Our target is component IIA of a PTS family cellobiose porter, from the Terrabacteria group. The site is a largely helical surface that takes in the start of the chain.

Here is the target: MEGIESVAFQIIASVGSARSYYIEAIQAAKQGQIKRAKEMVAEGEKEFIQGHHAHAGLIQKEAANESVHLNLILMHAEDQLMSAEGFKIVAEEFIDAYERFEKLESRLS

And here is our starting nanobody: QLQLVESGGGLVQAGGSMRLSCAASRNDGISFVGWHRQAPGKQRELVAKIDDGGTDYADSVKGRFTISRDNTKNTVYLQMNSLKVEDTAVYYCAAYLLEGGLAYWGQGTQVTVSS

Predicted complex (target, then binder):
């Protein structure tokens, strides 16, 4: 297994875990568990940082004029990194929305 | 959601063997499973992976480690032979799912190789 391929799989696993946390955070918020949802976003960010750090290492190699060959698994790691970053934003917005819904619902009952 | 539980870690002398297990709560939809390790002060690194196309290994463990799976038990194994002090790390299993691009990690199991 080439070193670049190993880093790509590490990125995929790390940012895939971040996305899992962000999606689960939305579900927790939907169930009224706002504190748990915010904690899950924080856990997802820890995983995202791991993947981003590995990705930054590849960028540093390319900037140092070391060859970095593009392949499908590396491109997949890039799209998963971008997607996970987007899911964090979406999770935070849904948590805010569900928190506001909870407050409105408490006024109605 | 996918739960992963590692087991089998512990203390072993250099040259010894150890087998790690990663029990999954289900096996459908998993694209690949990997064993990763994190030594003190280092980043997590992939050491072995298994998918429907076969197995692959990091150069540092090739010939010494073997990844395998038992689909009837939803369990992936890492057989570690000829262990070196440098293999000391927390070992994690991770599963990557095709649908949604989701991944899940176990909590890790400590492997300590003494000289």
């Amino acid at each position: 297994m080439e070193g670049i391929e190993s880093v790509a799989f590490q990125i995929i696993a790390s940012v895939g875990s971040a996305r899992s946390y962000y999606i689960e955070a939305i579900q927790a918020a939907k169930q009224g568990q706002i504190k748990r949802a915010k904690e899950m976003v924080a856990e997802g960010e820890k995983e995202f940082i791991q993947g981003h750090h590995a990705h930054a290492g590849l960028i540093q190699k390319e900037a140092a004029n070391e060859s970095v060959h593009l392949n499908l698994i590396l491109m997949h790691a890039e799209d998963q990194l971008m997607s996970a970053e987007g899911f964090k934003i979406v999770a935070e917005e849904f948590i805010d929305a569900y928190e506001r819904f909870e407050k409105l619902e408490s006024r109605l009952s | 959601q996918l739960q992963l539980v590692e087991s089998g870690g512990g203390l072993v002398q250099a040259g010894g063997s150890m087998r790690l297990s990663c029990a999954a709560s289900r096996n459908d939809g998993i694209s690949f499973v990997g064993w990763h390790r994190q030594a003190p002060g280092k980043q997590r690194e992939l050491v072995a992976k298994i998918d429907d196309g076969g197995t692959d290994y990091a150069d540092s463990v090739k010939g010494r480690f073997t990844i395998s799976r038992d689909n009837t038990k939803n369990t992936v194994y890492l057989q570690m032979n000829s262990l070196k002090v440098e293999d000391t790390a927390v070992y994690y299993c991770a599963a990557y799912l095709l649908e949604g691009g989701l991944a899940y990690w176990g909590q890790g199991t400590q492997v300590t190789v003494s000289s």

Every structure and binding outcome here is a computed prediction, with nothing measured. We number each chain sequentially, without an antibody scheme, and make each replacement in the parent sequence, the best binder so far.

## Design 1: Leu102Gln

We begin in CDR3 with Leu102Gln, where leucine rests against the target's Arg19 and Ser20. This variant is predicted to be a far weaker binder than the parent sequence. No reliable bound arrangement emerges; perhaps glutamine offers too little nonpolar surface.

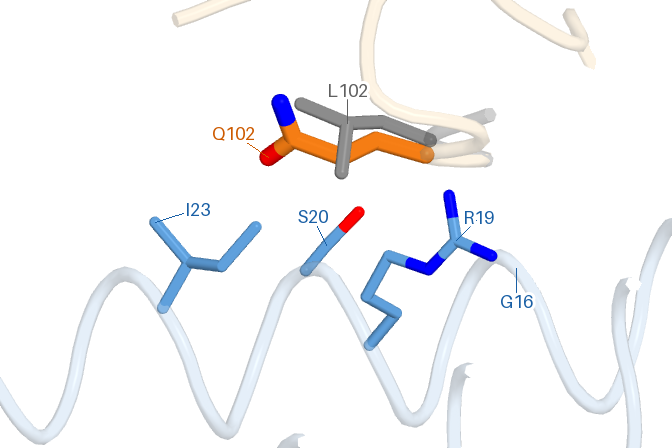
Leu102Gln, with the old side chain gray, the new one orange, and target Gly16, Arg19, Ser20 and Ile23 blue. In every panel, a dashed line is a polar contact in that particular model; some don't hold up in repeat predictions, and the text doesn't count them.

## Design 2: Ala94Leu, Leu102Gln

Now we pair Leu102Gln with Ala94Leu, at a CDR3 alanine that grazes target Ala13. Modelled engagement wanes sharply, again without a dependable pose. The glutamine alone could account for that, so we learn little about position 94.

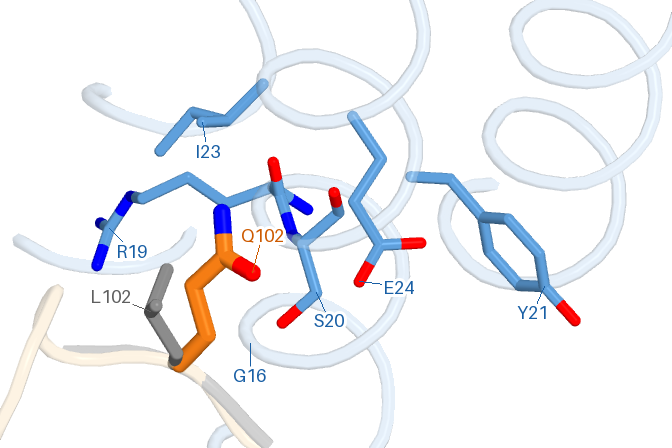
Leu102Gln, laid onto the earlier design's pose, near target Arg19, Ser20 and Ile23.

## Design 3: Tyr57Phe

In CDR2, Tyr57Phe changes a residue hydrogen-bonded to target Met1, backbone to backbone. Predicted affinity turns out essentially unchanged, and we keep the parent sequence. The bond survives, presumably because it never involves the hydroxyl.

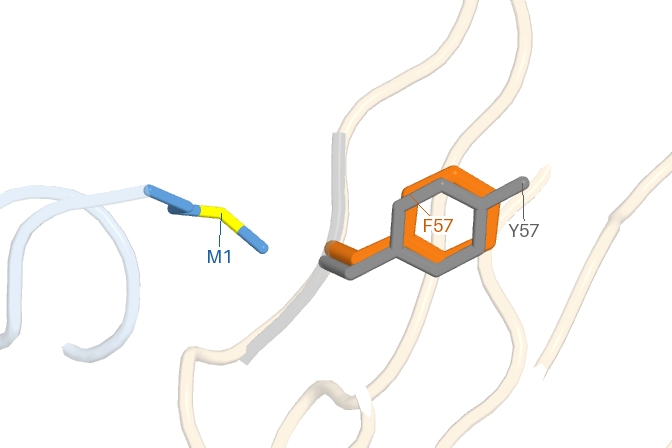
Tyr57Phe beside target Met1.

## Design 4: Gly100Leu, Leu102Gln

Here Leu102Gln comes with Gly100Leu, at a CDR3 glycine that just brushes target Arg19. The computed grip is far looser than before, with no trustworthy placement. Once more, the glutamine may mask whatever its partner does.

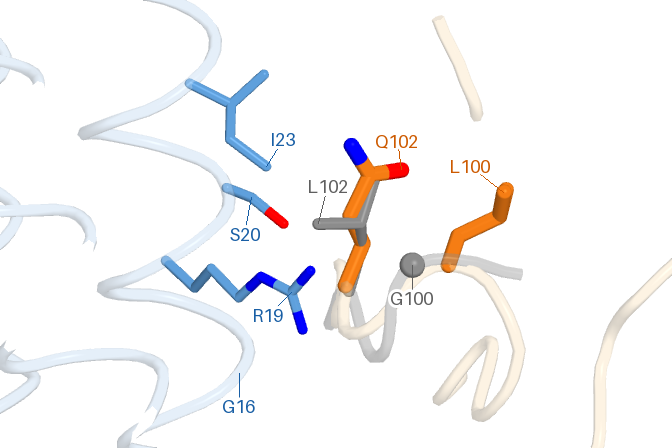
Gly100Leu and Leu102Gln near target Gly16, Arg19, Ser20 and Ile23.

## Design 5: Tyr96Phe

Consider Tyr96Phe. This CDR3 tyrosine lies against target Ile12 and hydrogen-bonds to target His76. We mark the prediction as probably a much worse binder. There is no reliable pose to inspect, but only the hydroxyl has gone, which suggests that its hydrogen bond matters.

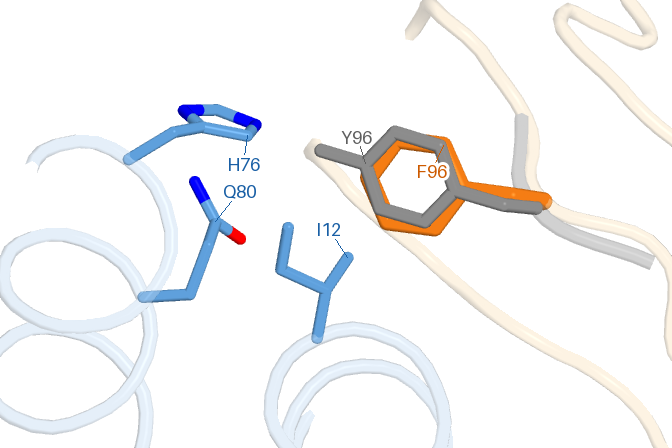
Tyr96Phe with target Ile12, His76 and Gln80.

## Design 6: Ala58Val

Back in CDR2, Ala58Val enlarges a residue that scarcely reaches target Met1. The bottom line is improved predicted binding, so we carry it forward. Valine only skims target Met1 and Ser6, while binder Arg44 loses a hydrogen bond to target Ser14. These contacts don't explain the gain.

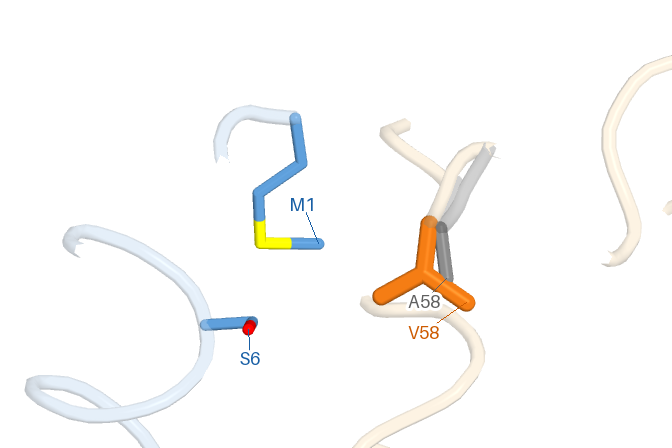
Ala58Val with target Met1 and Ser6.

## Design 7: Tyr57Phe, Ala94Leu

Next we combine Tyr57Phe, at the backbone link to target Met1, with Ala94Leu, at the glancing contact with target Ala13. This variant is predicted to bind more strongly than the parent sequence, and both replacements stay.

The backbone link holds, and Leu94 now packs against Ala13. Among other shifts, binder Trp105 gains a hydrogen bond to target Glu47, while binder Leu102 leaves target Ser20. Since Tyr57Phe alone is neutral in design 3, leucine filling spare room is the likelier explanation, though it isn't tested alone.

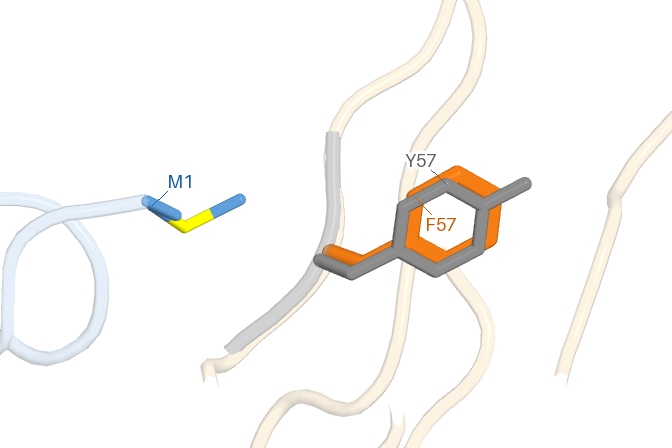
Tyr57Phe next to target Met1.

## Design 8: Phe32Trp, Gly100Leu

Phe32Trp enlarges a CDR1 ring sitting on target Phe9 and Ile12, and Gly100Leu revisits the faint contact with target Arg19. Modelled engagement intensifies, and both join the parent sequence.

Tryptophan keeps both partners, the Leu100 backbone hydrogen-bonds to Arg19, and binder Leu102 returns to target Ser20. A broader ring or a less flexible loop could be responsible; we can't separate them.

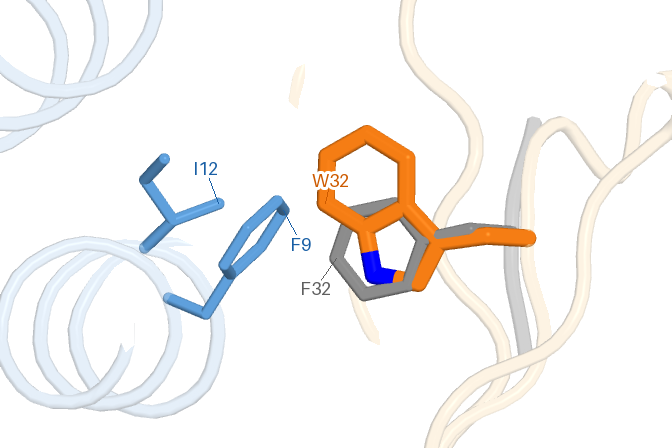
Phe32Trp with target Phe9 and Ile12.

## Design 9: Leu94Ala, Leu100Phe

Leu94Ala shortens the side chain on target Ala13, while Leu100Phe alters the residue whose backbone bonds to target Arg19. Predicted affinity turns out lower. Phe100 keeps that bond, but Ala94 has no lasting target contact, and binder Trp105 trades target Glu47 for the Ala13 backbone. Lost packing at 94 is plausible, though phenylalanine may contribute.

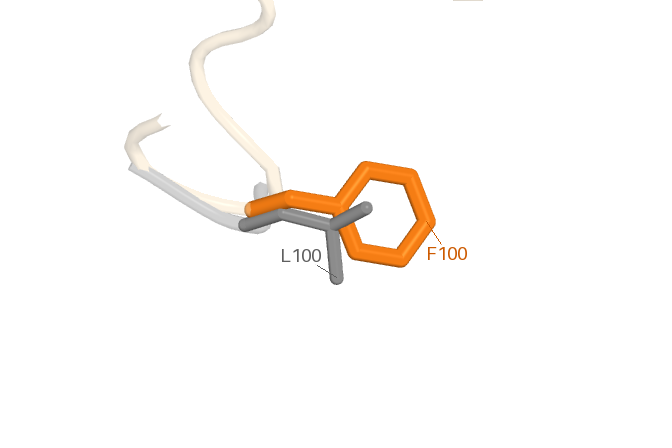
Leu100Phe, with no target residue close enough to draw.

## Design 10: Leu94His, Tyr104His

Now take two CDR3 replacements, Leu94His and Tyr104His, where the old residues lean on target Ala13 and Ser20 respectively. The computed grip is much looser. His94 still meets Ala13, but His104 gives up Ser20 and merely grazes target Glu24. Either burying a polar ring or losing the tyrosine's packing could be costly.

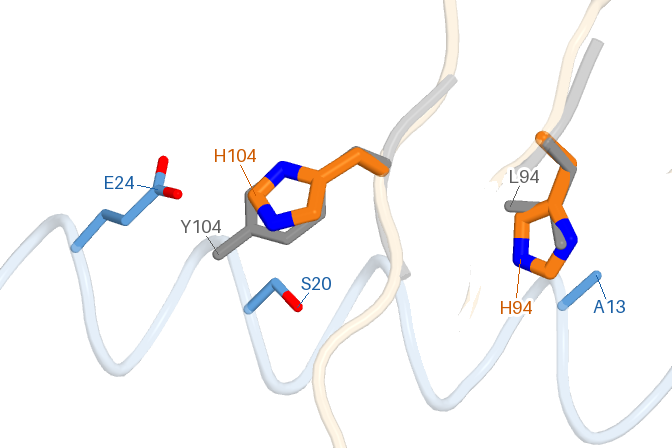
Leu94His and Tyr104His with target Ala13, Ser20 and Glu24.

## Design 11: Tyr96Trp

With Tyr96Trp, we enlarge the ring that touches target Ile12 and His76 and hydrogen-bonds to the latter. Our note on this prediction reads: probably a far worse binder. Tryptophan keeps the packing but loses the bond, and binder Trp32 and Leu46 let go of target Ile12 and Gln10 respectively. Taken with Tyr96Phe, this suggests that an aromatic ring needs the hydroxyl here.

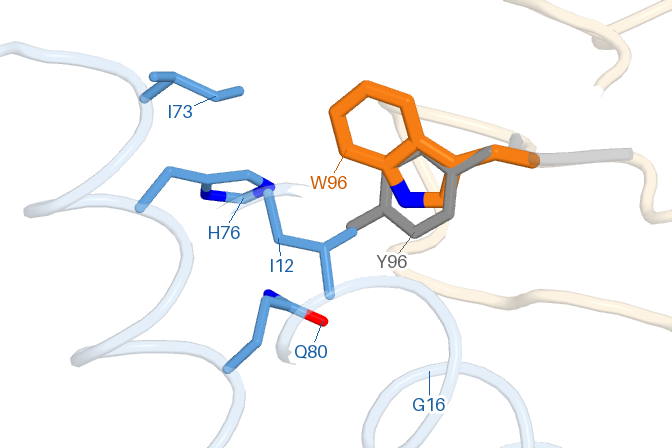
Tyr96Trp among target Ile12, Ile73, His76 and Gln80.

## Design 12: Asp56Val, Leu94Ile

Asp56Val replaces a CDR2 aspartate that touches target Met1, bonds to its backbone, and sits near the like charge of target Glu5. Leu94Ile reshapes the side chain on target Ala13. The upshot is far poorer predicted binding.

Both new residues still pack, but the hydrogen bond disappears, along with the same Trp32 and Leu46 contacts as in design 11. That missing bond, or isoleucine's different branching, may outweigh any relief of charge repulsion.

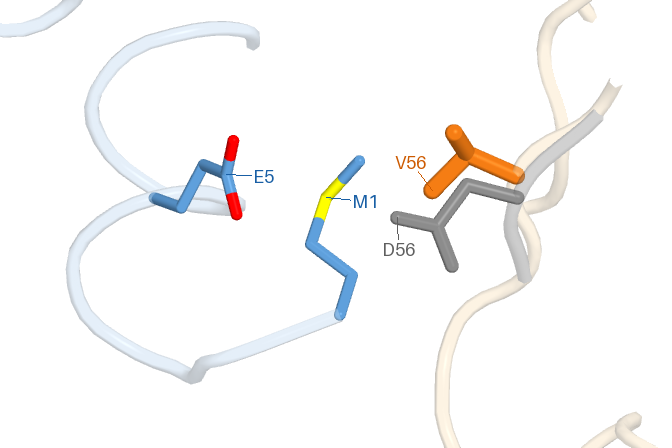
Asp56Val with target Met1 and Glu5.

## Design 13: Lys49Val, Leu102Arg

Lys49Val shortens a CDR2 residue lying on target Met1 and Phe9, and Leu102Arg changes the leucine on target Arg19 and Ser20. Predicted binding is about the same as for the parent sequence, which we retain.

Val49 keeps only Phe9, Arg102 packs against target Ser20 and Ile23, and binder Tyr104 gains a hydrogen bond to target Glu24. Arginine's longer stem may supply packing that glutamine cannot, or the two replacements may offset each other.

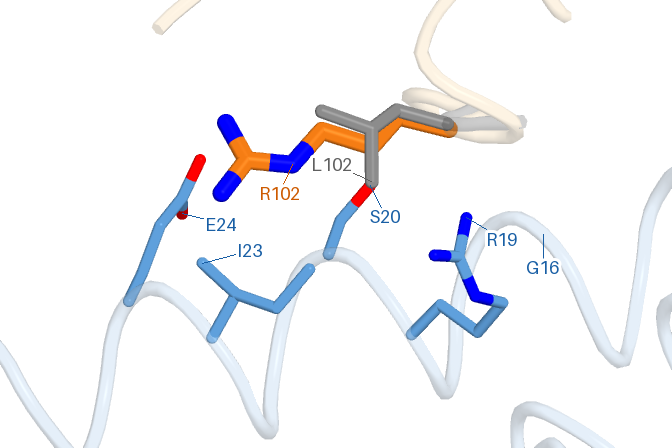
Leu102Arg with target Arg19, Ser20, Ile23 and Glu24.

## Design 14: Gly101Asp

Gly101Asp adds a negative side chain where the CDR3 backbone hydrogen-bonds to target Arg19. Modelled engagement wanes. Aspartate bonds to target His76 and touches target Gln80, but the Arg19 bond goes, as do contacts made by binder Trp32 and Leu46. Glycine may permit a loop shape that aspartate disturbs.

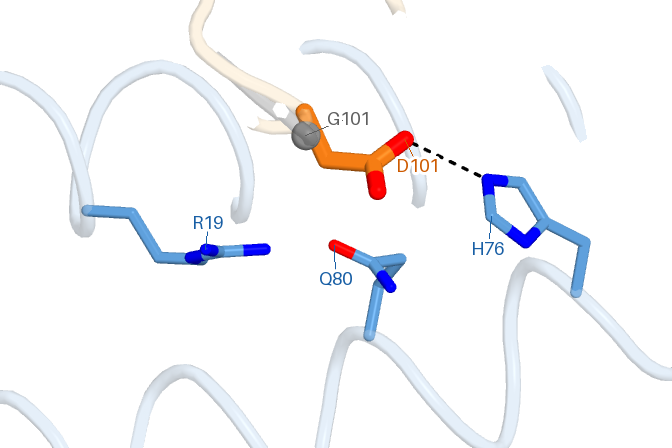
Gly101Asp with target Arg19, His76 and Gln80.

## Design 15: Phe57Leu, Ala103Leu

Phe57Leu, at the backbone link to target Met1, comes with Ala103Leu. This CDR3 alanine nestles against target Ala13, Gly16 and Ser17, its backbone bonding to target Gly16 and Ser20. Predicted affinity turns out far lower.

Leu57 keeps its link, but Leu103 retains only packing on Gly16, and binder Leu100 and Leu102 lose their holds on target Arg19. The extra bulk probably lifts the loop off the helix.

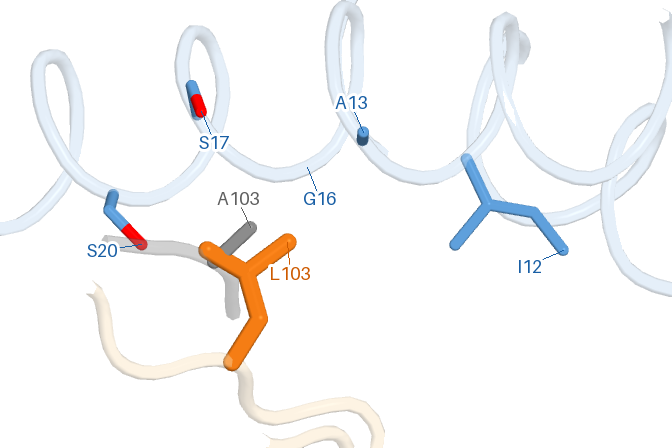
Ala103Leu with target Ala13, Gly16, Ser17 and Ser20.

## Design 16: Phe57Leu

What about Phe57Leu by itself, at that same link to target Met1? The computed grip is no tighter or looser to speak of, so the parent sequence stands. The link persists, and binder Asp59 adds a bond to the Met1 backbone. That points to Ala103Leu as the trouble in design 15.

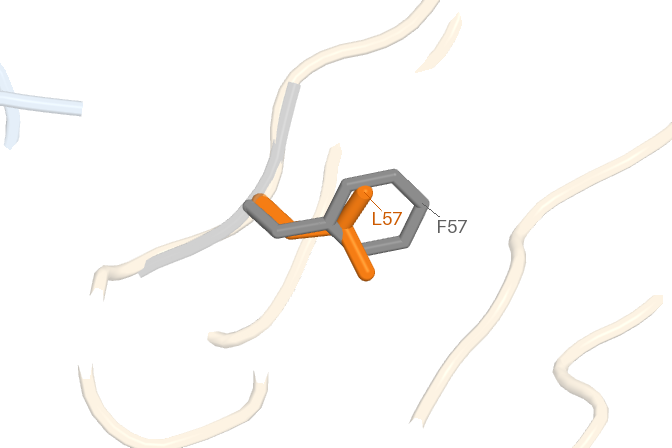
Phe57Leu, with no target residue near enough to show.

So design 8 is our best, carrying Phe32Trp, Tyr57Phe, Ala58Val, Ala94Leu and Gly100Leu. It is predicted to bind far better than the start, with a confidently modelled interface.

Here is its sequence: QLQLVESGGGLVQAGGSMRLSCAASRNDGISWVGWHRQAPGKQRELVAKIDDGGTDFVDSVKGRFTISRDNTKNTVYLQMNSLKVEDTAVYYCLAYLLELGLAYWGQGTQVTVSS

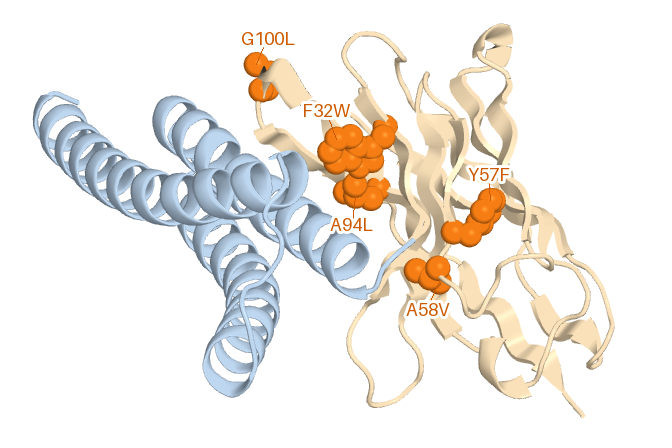
The final complex, with the target pale blue, the binder pale orange, and side chains that differ from the start as orange spheres.

What does this target want? The predictions favor a CDR3 lying close along the helix: a small alanine at 103, glycine at 101, and tyrosine at 96 bonding to target His76. They favor nonpolar packing from binder Leu94 on target Ala13, Trp32 on target Phe9 and Ile12, and Leu102 and Tyr104 around target Ser20. Valine is preferred at 58, while the support for Trp32, Leu94 and Leu100 comes only from paired replacements.

The binder's framework contributes too, with Arg44 and Trp105 meeting target Glu47, and Leu46 covering target Met1, Phe9 and Gln10. Binder position 57 works through its backbone and tolerates tyrosine, phenylalanine or leucine.

The predictions advise against glutamine at 102, aspartate at 101, bulk at 103 and losing the hydroxyl at 96. More tentatively, they favor leaving binder Asp56, Leu94 and Tyr104 as they are.